# Fitting a minibinder to thioredoxin

The binder covers a patch of thioredoxin made mostly of loops, where a tryptophan and a cluster of isoleucines offer nonpolar surface among charged and polar neighbours. All structures and outcomes here are computed rather than measured, so read every effect on binding as a prediction.

Target sequence: MNKIIELTDENFEEKVLKSKSLTLVDFWAQWCNPCKILAPILEEISQEYSNKIIICKLNIEENPKTAPMYSIRSIPTLLLFHNGEVLATKVGAASKLELKEFLNENMN

Starting binder, 64 residues: GPEAEEDFRAFQLLARLREEFGEEGAEVARRLRREFEENADDPEALRRIRDEARRAYDRFARRQ

Modelled complex:
């Protein structure tokens, strides 16, 4: 079973920046209703893209240090990482189709 | 959108209130956080709460 990884400010480097896998990071918070709509879509994506993409989430209310480092100005925001660098950014809520298009464009 | 950025900014201010000004700041942050949740469907109330978060942070930050 593929699980979405829970990130913290303290484990971000190890789990995301040092990962050799394509890694999608969802910046979210409990107060963010569009984030809650996105969450079940990400669960579906994680199963469909298992072995291709690691999906993580970072609660910015509990972990306030990381989002400013990447100039995050609103949530939800998805950052796609590869080899420690941001490949692509998706700001705002997205449909499952929009997310698959975003991921597929950046996997080829 | 503009509302999402305003919400994000307000919650950043609440986080700083919790971390930078001891229990006084944390108490204000907890109250405003609760007000945000209680008024999630009221855009005018949310605007006022965002403004209050900014004003509270400014008041605490100005103390020497």
């Amino acid at each position: 079973m593929n699980k979405i990884i829970e990130l913290t400010d303290e484990n971000f480097e190890e789990k995301v920046l040092k990962s050799k896998s394509l890694t999608l990071v969802d910046f979210w918070a409990q107060w963010c209703n569009p984030c809650k709509i996105l969450a079940p879509i990400l669960e579906e994506i994680s199963q469909e893209y298992s072995n291709k993409i690691i999906i993580c989430k970072l609660n910015i209310e509990e972990n306030p240090k990381t989002a400013p480092m990447y100039s995050i100005r609103s949530i939800p925001t998805l950052l796609l990482f590869h080899n420690g660098e941001v490949l692509a950014t998706k700001v705002g809520a997205a449909s499952k189709l929009e997310l698959k298009e975003f991921l597929n464009e950046n996997m080829n | 959108g503009p509302e999402a950025e305003e919400d994000f900014r307000a919650f950043q201010l609440l986080a700083r209130l919790r971390e930078e000004f001891g229990e006084e700041g944390a108490e204000v942050a907890r109250r405003l956080r609760r007000e945000f949740e209680e008024n999630a469907d009221d855009p005018e109330a949310l605007r006022r709460i965002r403004d209050e978060a900014r004003r509270a942070y400014d008041r605490f930050a100005r103390r020497q």

On the binder's first helix, Phe8 lies against target Ile60, Ile72, Arg73, Ser74 and Ile75. Binder Asp7 and Phe11 rest on target Trp31, and binder Glu5 meets target Arg73. From the second helix, binder Arg33 forms a salt bridge with target Glu61.

## The face of the first helix

Does E5R/F8A help or hurt predicted binding? It hurts. Alanine removes the ring that lay among the target's isoleucines, and arginine puts a positive charge where glutamate met target Arg73. Either could explain why the mutant has no reliable placement on the target.

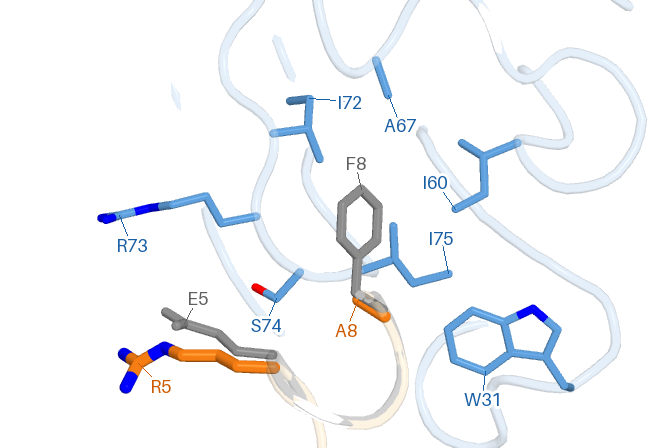
F8A and E5R, laid onto the earlier pose near target Ile60, Arg73 and Ile75, with old side chains gray, new ones orange and target residues blue. Throughout, dashed lines are the polar contacts of just the one model drawn; the description keeps to bonds found in a majority of the models.

Is the binder worse after A4L/F11R/R33K than the running best, still the starting design? Yes, it is predicted to bind worse, and its position becomes uncertain. Binder Ala4 only grazed target Ser74 and Ile75, and lysine keeps the charge that paired with target Glu61. Losing the Phe11 ring from target Trp31 is a plausible cause, though not an isolated one.

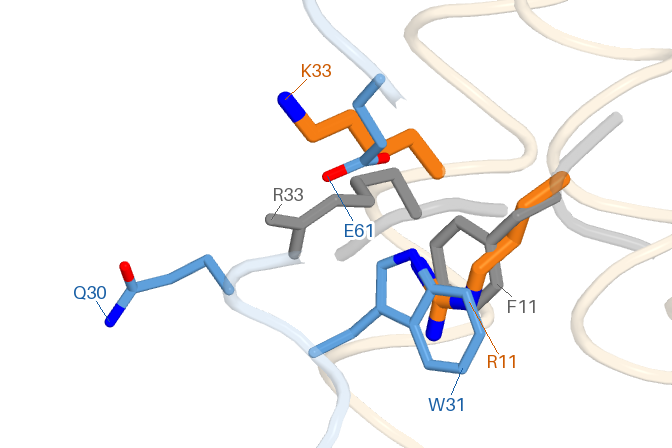
F11R and R33K beside target Gln30, Trp31 and Glu61.

Is A4M/E5K/D7L expected to increase affinity? No; a decrease is expected, and no dependable complex emerges. Lysine may repel target Arg73, while methionine and leucine may fit poorly where binder Ala4 skimmed target Ile75 and binder Asp7 met target Trp31. The starting design stays.

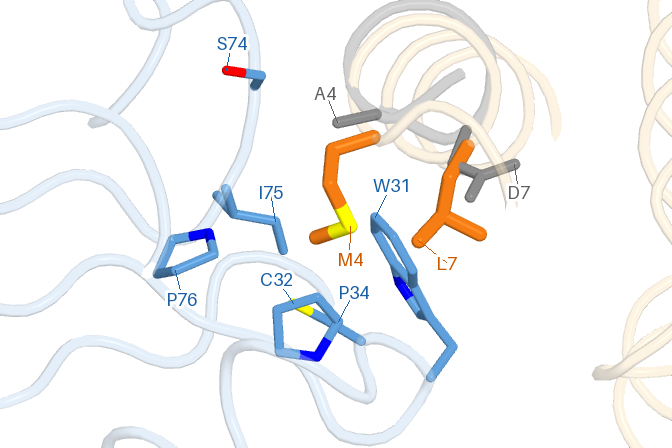
A4M and D7L, laid onto the earlier pose near target Trp31, Ser74 and Ile75.

## Around target Trp31 and Glu61

Does F36M/E37R/L46M help or hurt? It helps greatly in the prediction and becomes the running best. None of the old side chains held a steady contact. Now Met36, on the second helix, lies against target Trp31, while its neighbour Arg37 reaches target Gln30 and forms a salt bridge with target Glu61. Met46, on the third helix, just brushes the tryptophan.

Binder Phe8 and Ala40 also gain contact with that tryptophan, and binder Phe11 with target Ile60. Enclosing the ring while pairing a nearby charge probably explains the gain, but the changes share the credit.

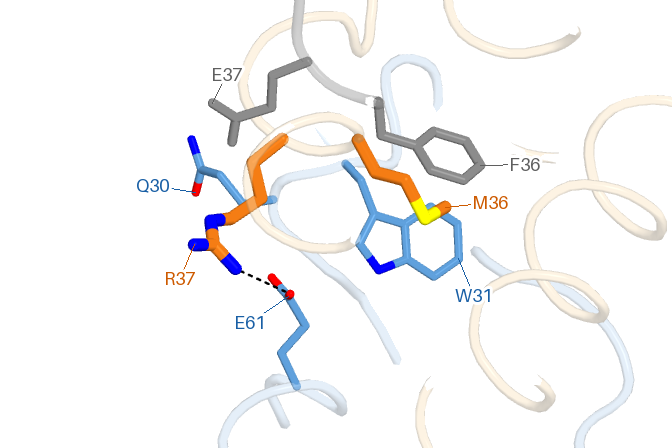
E37R and F36M with target Gln30, Trp31 and Glu61.

Is the binder worse after G1D/M36F? Yes, its modelled binding is far worse. Binder position 1 makes no lasting contact either way. The restored Phe36 touches target Trp31, and binder Asp41 gains a hydrogen bond to target Asn33, but binder Phe8 loses the tryptophan. A rigid ring may fit this junction less well than flexible methionine.

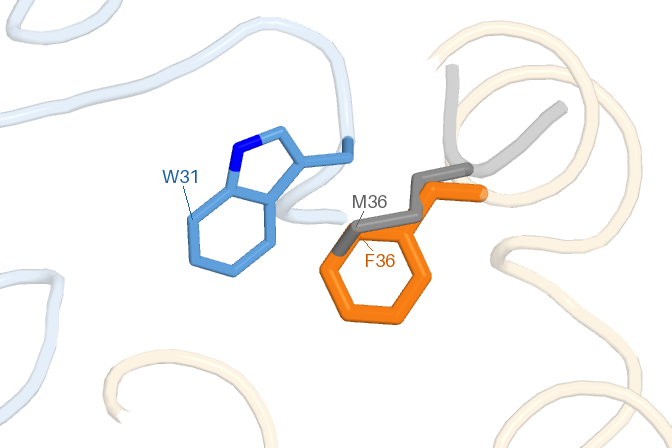
M36F beside target Trp31.

Should A4G/E5Y/F8W raise affinity? No; a large decrease is expected. Binder Trp8 keeps the isoleucine cluster but loses target Trp31, while positions 4 and 5 remain marginal contacts. The larger ring may sit awkwardly, and glycine may loosen the first helix.

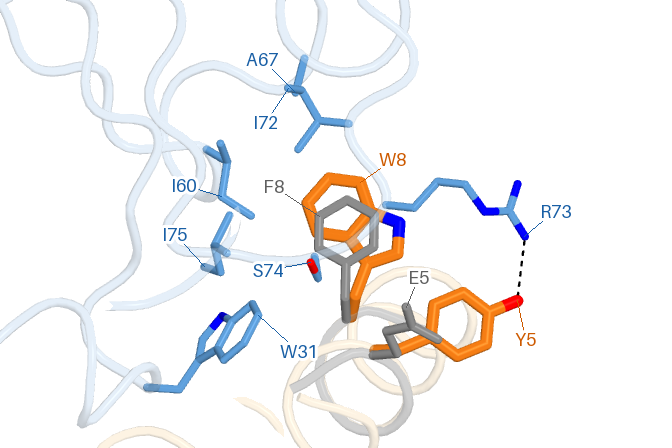
F8W and E5Y with target Trp31, Ile60 and Ile72 through Ile75.

Does F11W/A40H/D41Y help or hurt computed binding? It hurts badly. In the binder's loop, His40 gains hydrogen bonds to target Asn33 and Lys36, and Tyr41 also bonds to that lysine. However, binder Trp11 trades target Glu61 for Pro64, and binder Phe8 loses target Trp31. The added bulk may disturb more packing than the new bonds repay.

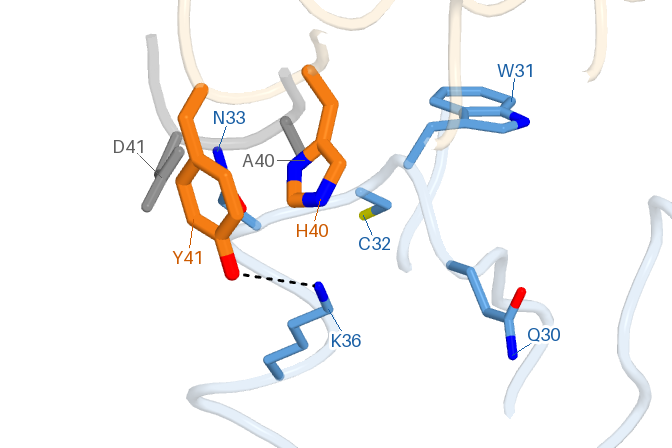
A40H and D41Y near target Trp31, Asn33 and Lys36.

Is the binder worse after R33I/A40G than the running best? No, it is predicted to bind better, and both changes carry forward. Binder Arg33 had come to graze target Glu61, as isoleucine now does, so its charge was perhaps dispensable with binder Arg37 present. Gly40 touches target Trp31 more lightly than alanine did and brushes target Asn33. These contacts do not explain the gain.

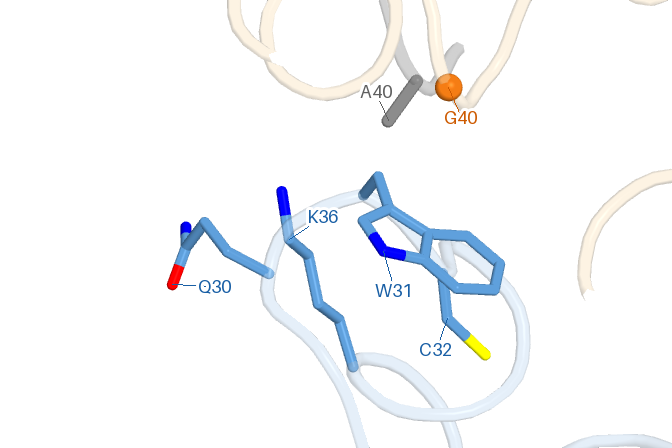
A40G near target Gln30, Trp31, Cys32 and Lys36.

## The binder's aromatic pair and its surroundings

Is A4Q/F8Q expected to increase affinity? No; a steep drop is expected, with no convincing bound arrangement. Glutamine at binder position 8 offers a polar amide to isoleucines that previously met a nonpolar ring. The other glutamine may crowd target Ser74 and Ile75.

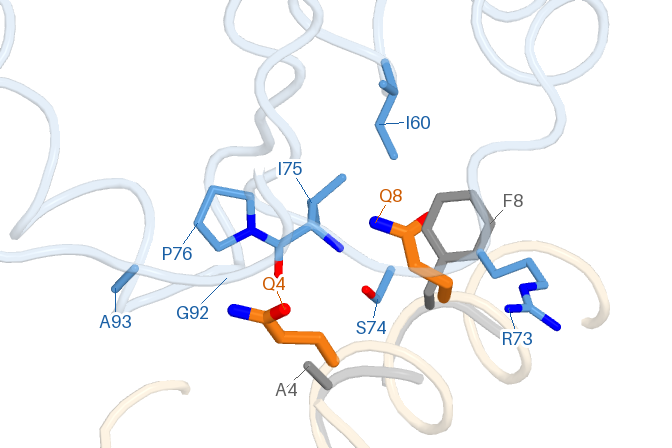
F8Q and A4Q, laid onto the earlier pose near target Ile60, Ser74 and Ile75.

Does F8N/G40A/D41V help or hurt? It hurts predicted binding severely. The binder settles differently, with Asn8 leaving the isoleucines and only skimming target Gln30 and Trp31. Binder Ala40 now meets target Trp31 and Ile75, binder Val41 meets target Ala67, Pro68 and Ile72, and both form backbone hydrogen bonds with target Arg73. The loop appears to be a poor substitute for the phenyl ring.

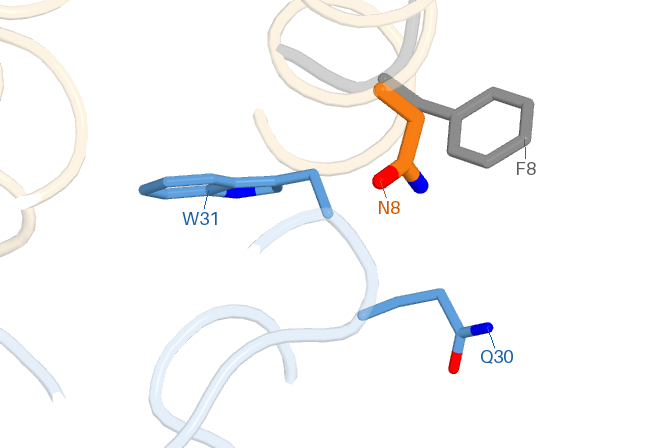
F8N near target Gln30 and Trp31, with the old binder laid onto the new pose.

Is the binder worse after F11V/M36I? Yes, far worse by prediction, and its placement is unresolved. Both old side chains lay on target Trp31, with Phe11 also reaching target Ile60 and Glu61. The replacements are nonpolar but shorter and branched near the backbone, suggesting that reach and shape matter here.

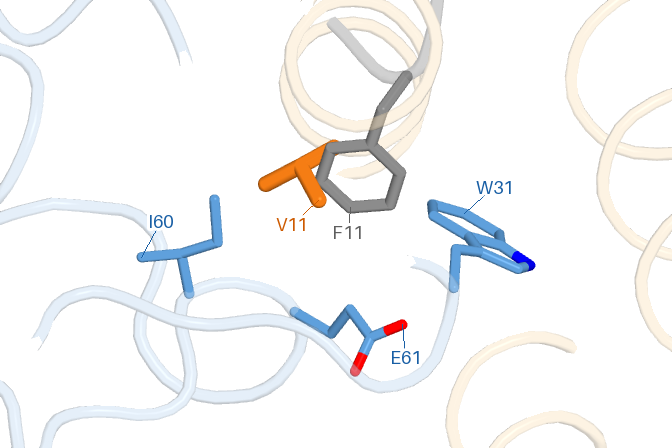
F11V with target Trp31, Ile60 and Glu61.

Should we expect higher affinity from D7F/F11S? No; a large decrease is expected, and the mutant finds no trustworthy position. Both changes alter contacts with target Trp31. Small, polar serine cannot cover what Phe11 did, and a ring one helical turn away apparently fails to compensate.

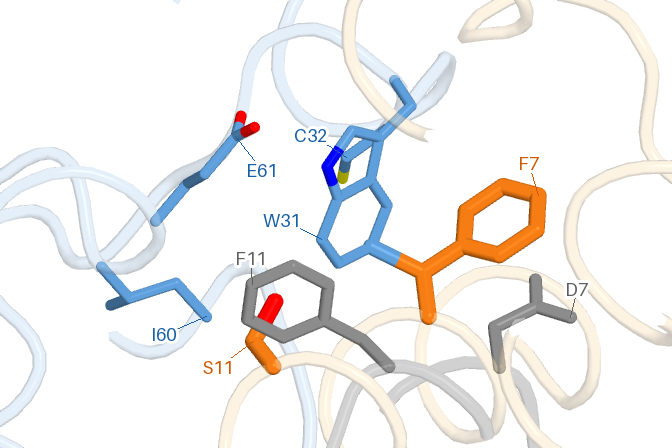
F11S and D7F near target Trp31, Ile60 and Glu61.

Does R18E/D51E/D58E help or hurt? Neither: predicted binding is about the same, and the running best stays. These positions on the first and third helices have no steady target contact before or after, which probably explains why even a charge reversal is tolerated.

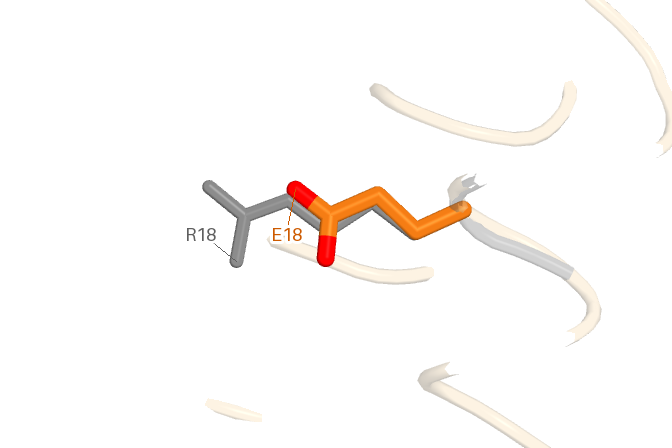
R18E, with no target residue close enough to be drawn.

Is the binder worse after E5R/F8H/M46R? Yes, its computed binding is much worse, with no clear docking position. Histidine is aromatic, but smaller and more polar than the phenylalanine that met the target's isoleucines. The arginines may add trouble by bringing charge near target Arg73 and Trp31, which the old side chains touched lightly.

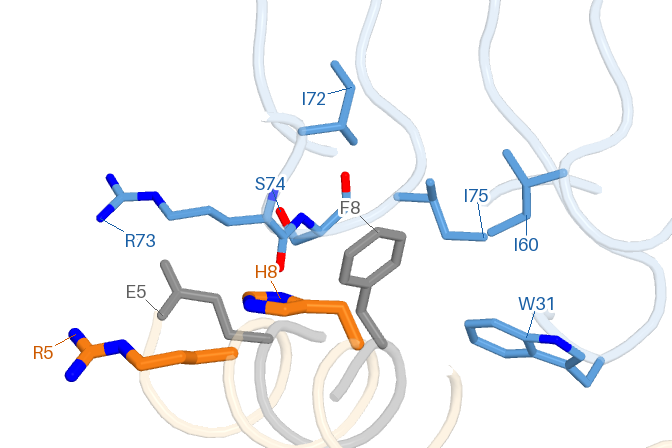
F8H and E5R, laid onto the earlier pose near target Trp31, Ile60 and Arg73.

Is D7A/F11A/D41P expected to strengthen binding? No; a large loss is expected, and the complex becomes uncertain. The alanines trim away side chains that rested on target Trp31. Proline replaces an aspartate lying against target Asn33 and may also distort the binder's loop.

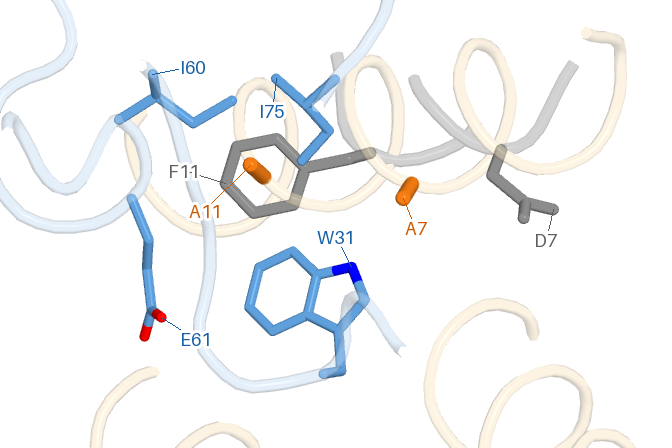
F11A and D7A with target Trp31, Ile60, Glu61 and Ile75.

Does G1S/Q12M/F60L help or hurt? It helps predicted binding, and the changes are kept. Binder Gln12 had no steady partner, whereas Met12 rests on target Pro68, whose nonpolar ring suits methionine. Binder Glu5 closes on target Arg73, binder Phe8 adds target Ala67, and binder Arg18 hydrogen-bonds to the backbone of target Glu61. Binder positions 1 and 60 still lack steady contact, so Met12 is the likeliest contributor, although indirect effects remain possible.

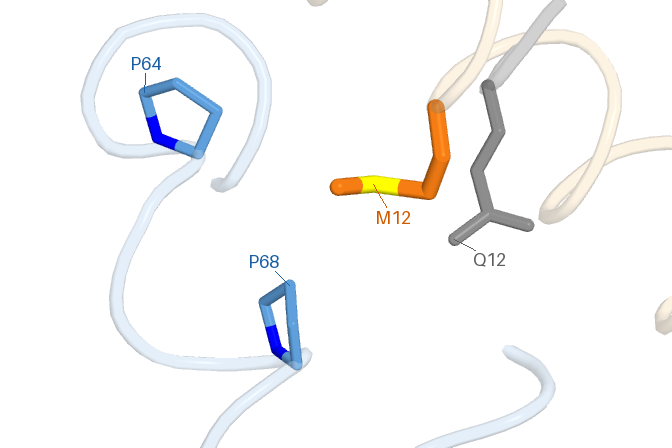
Q12M beside target Pro64 and Pro68.

## The interface as a whole

The overall best design carries F36M/E37R/L46M, R33I/A40G and G1S/Q12M/F60L, and is predicted to bind far better than the start, with a confidently modelled interface.

Its sequence: SPEAEEDFRAFMLLARLREEFGEEGAEVARRLIREMRENGDDPEAMRRIRDEARRAYDRLARRQ

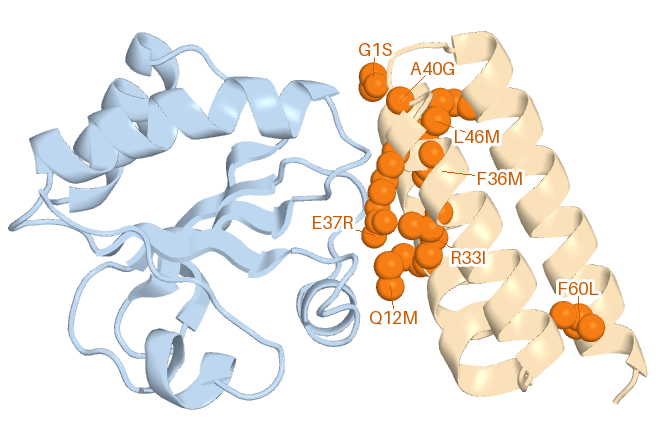
The final complex, with the target pale blue, the binder pale orange and side chains that differ from the start as orange spheres.

What does thioredoxin want from a binder? The predictions favor phenylalanine at binder position 8, against target Ile60, Ile72 and Ile75, and another at position 11, spanning target Trp31, Ile60 and Glu61. Binder Phe8 no longer rests on the tryptophan in the final complex, so that particular contact seems dispensable.

Around this core they favor binder Asp7 and flexible Met36 against target Trp31, and a long, positive Arg37 paired with target Glu61. At the rim they favor nonpolar Met12 on target Pro68 and acidic Glu5 in a salt bridge with target Arg73.

They disfavor smaller, more polar or bulkier replacements for either phenylalanine, positive charge at binder position 5, and large rings in the loop at binder positions 40 and 41. Since every mutant combines changes, each preference is an inference, best supported at positions 8 and 11.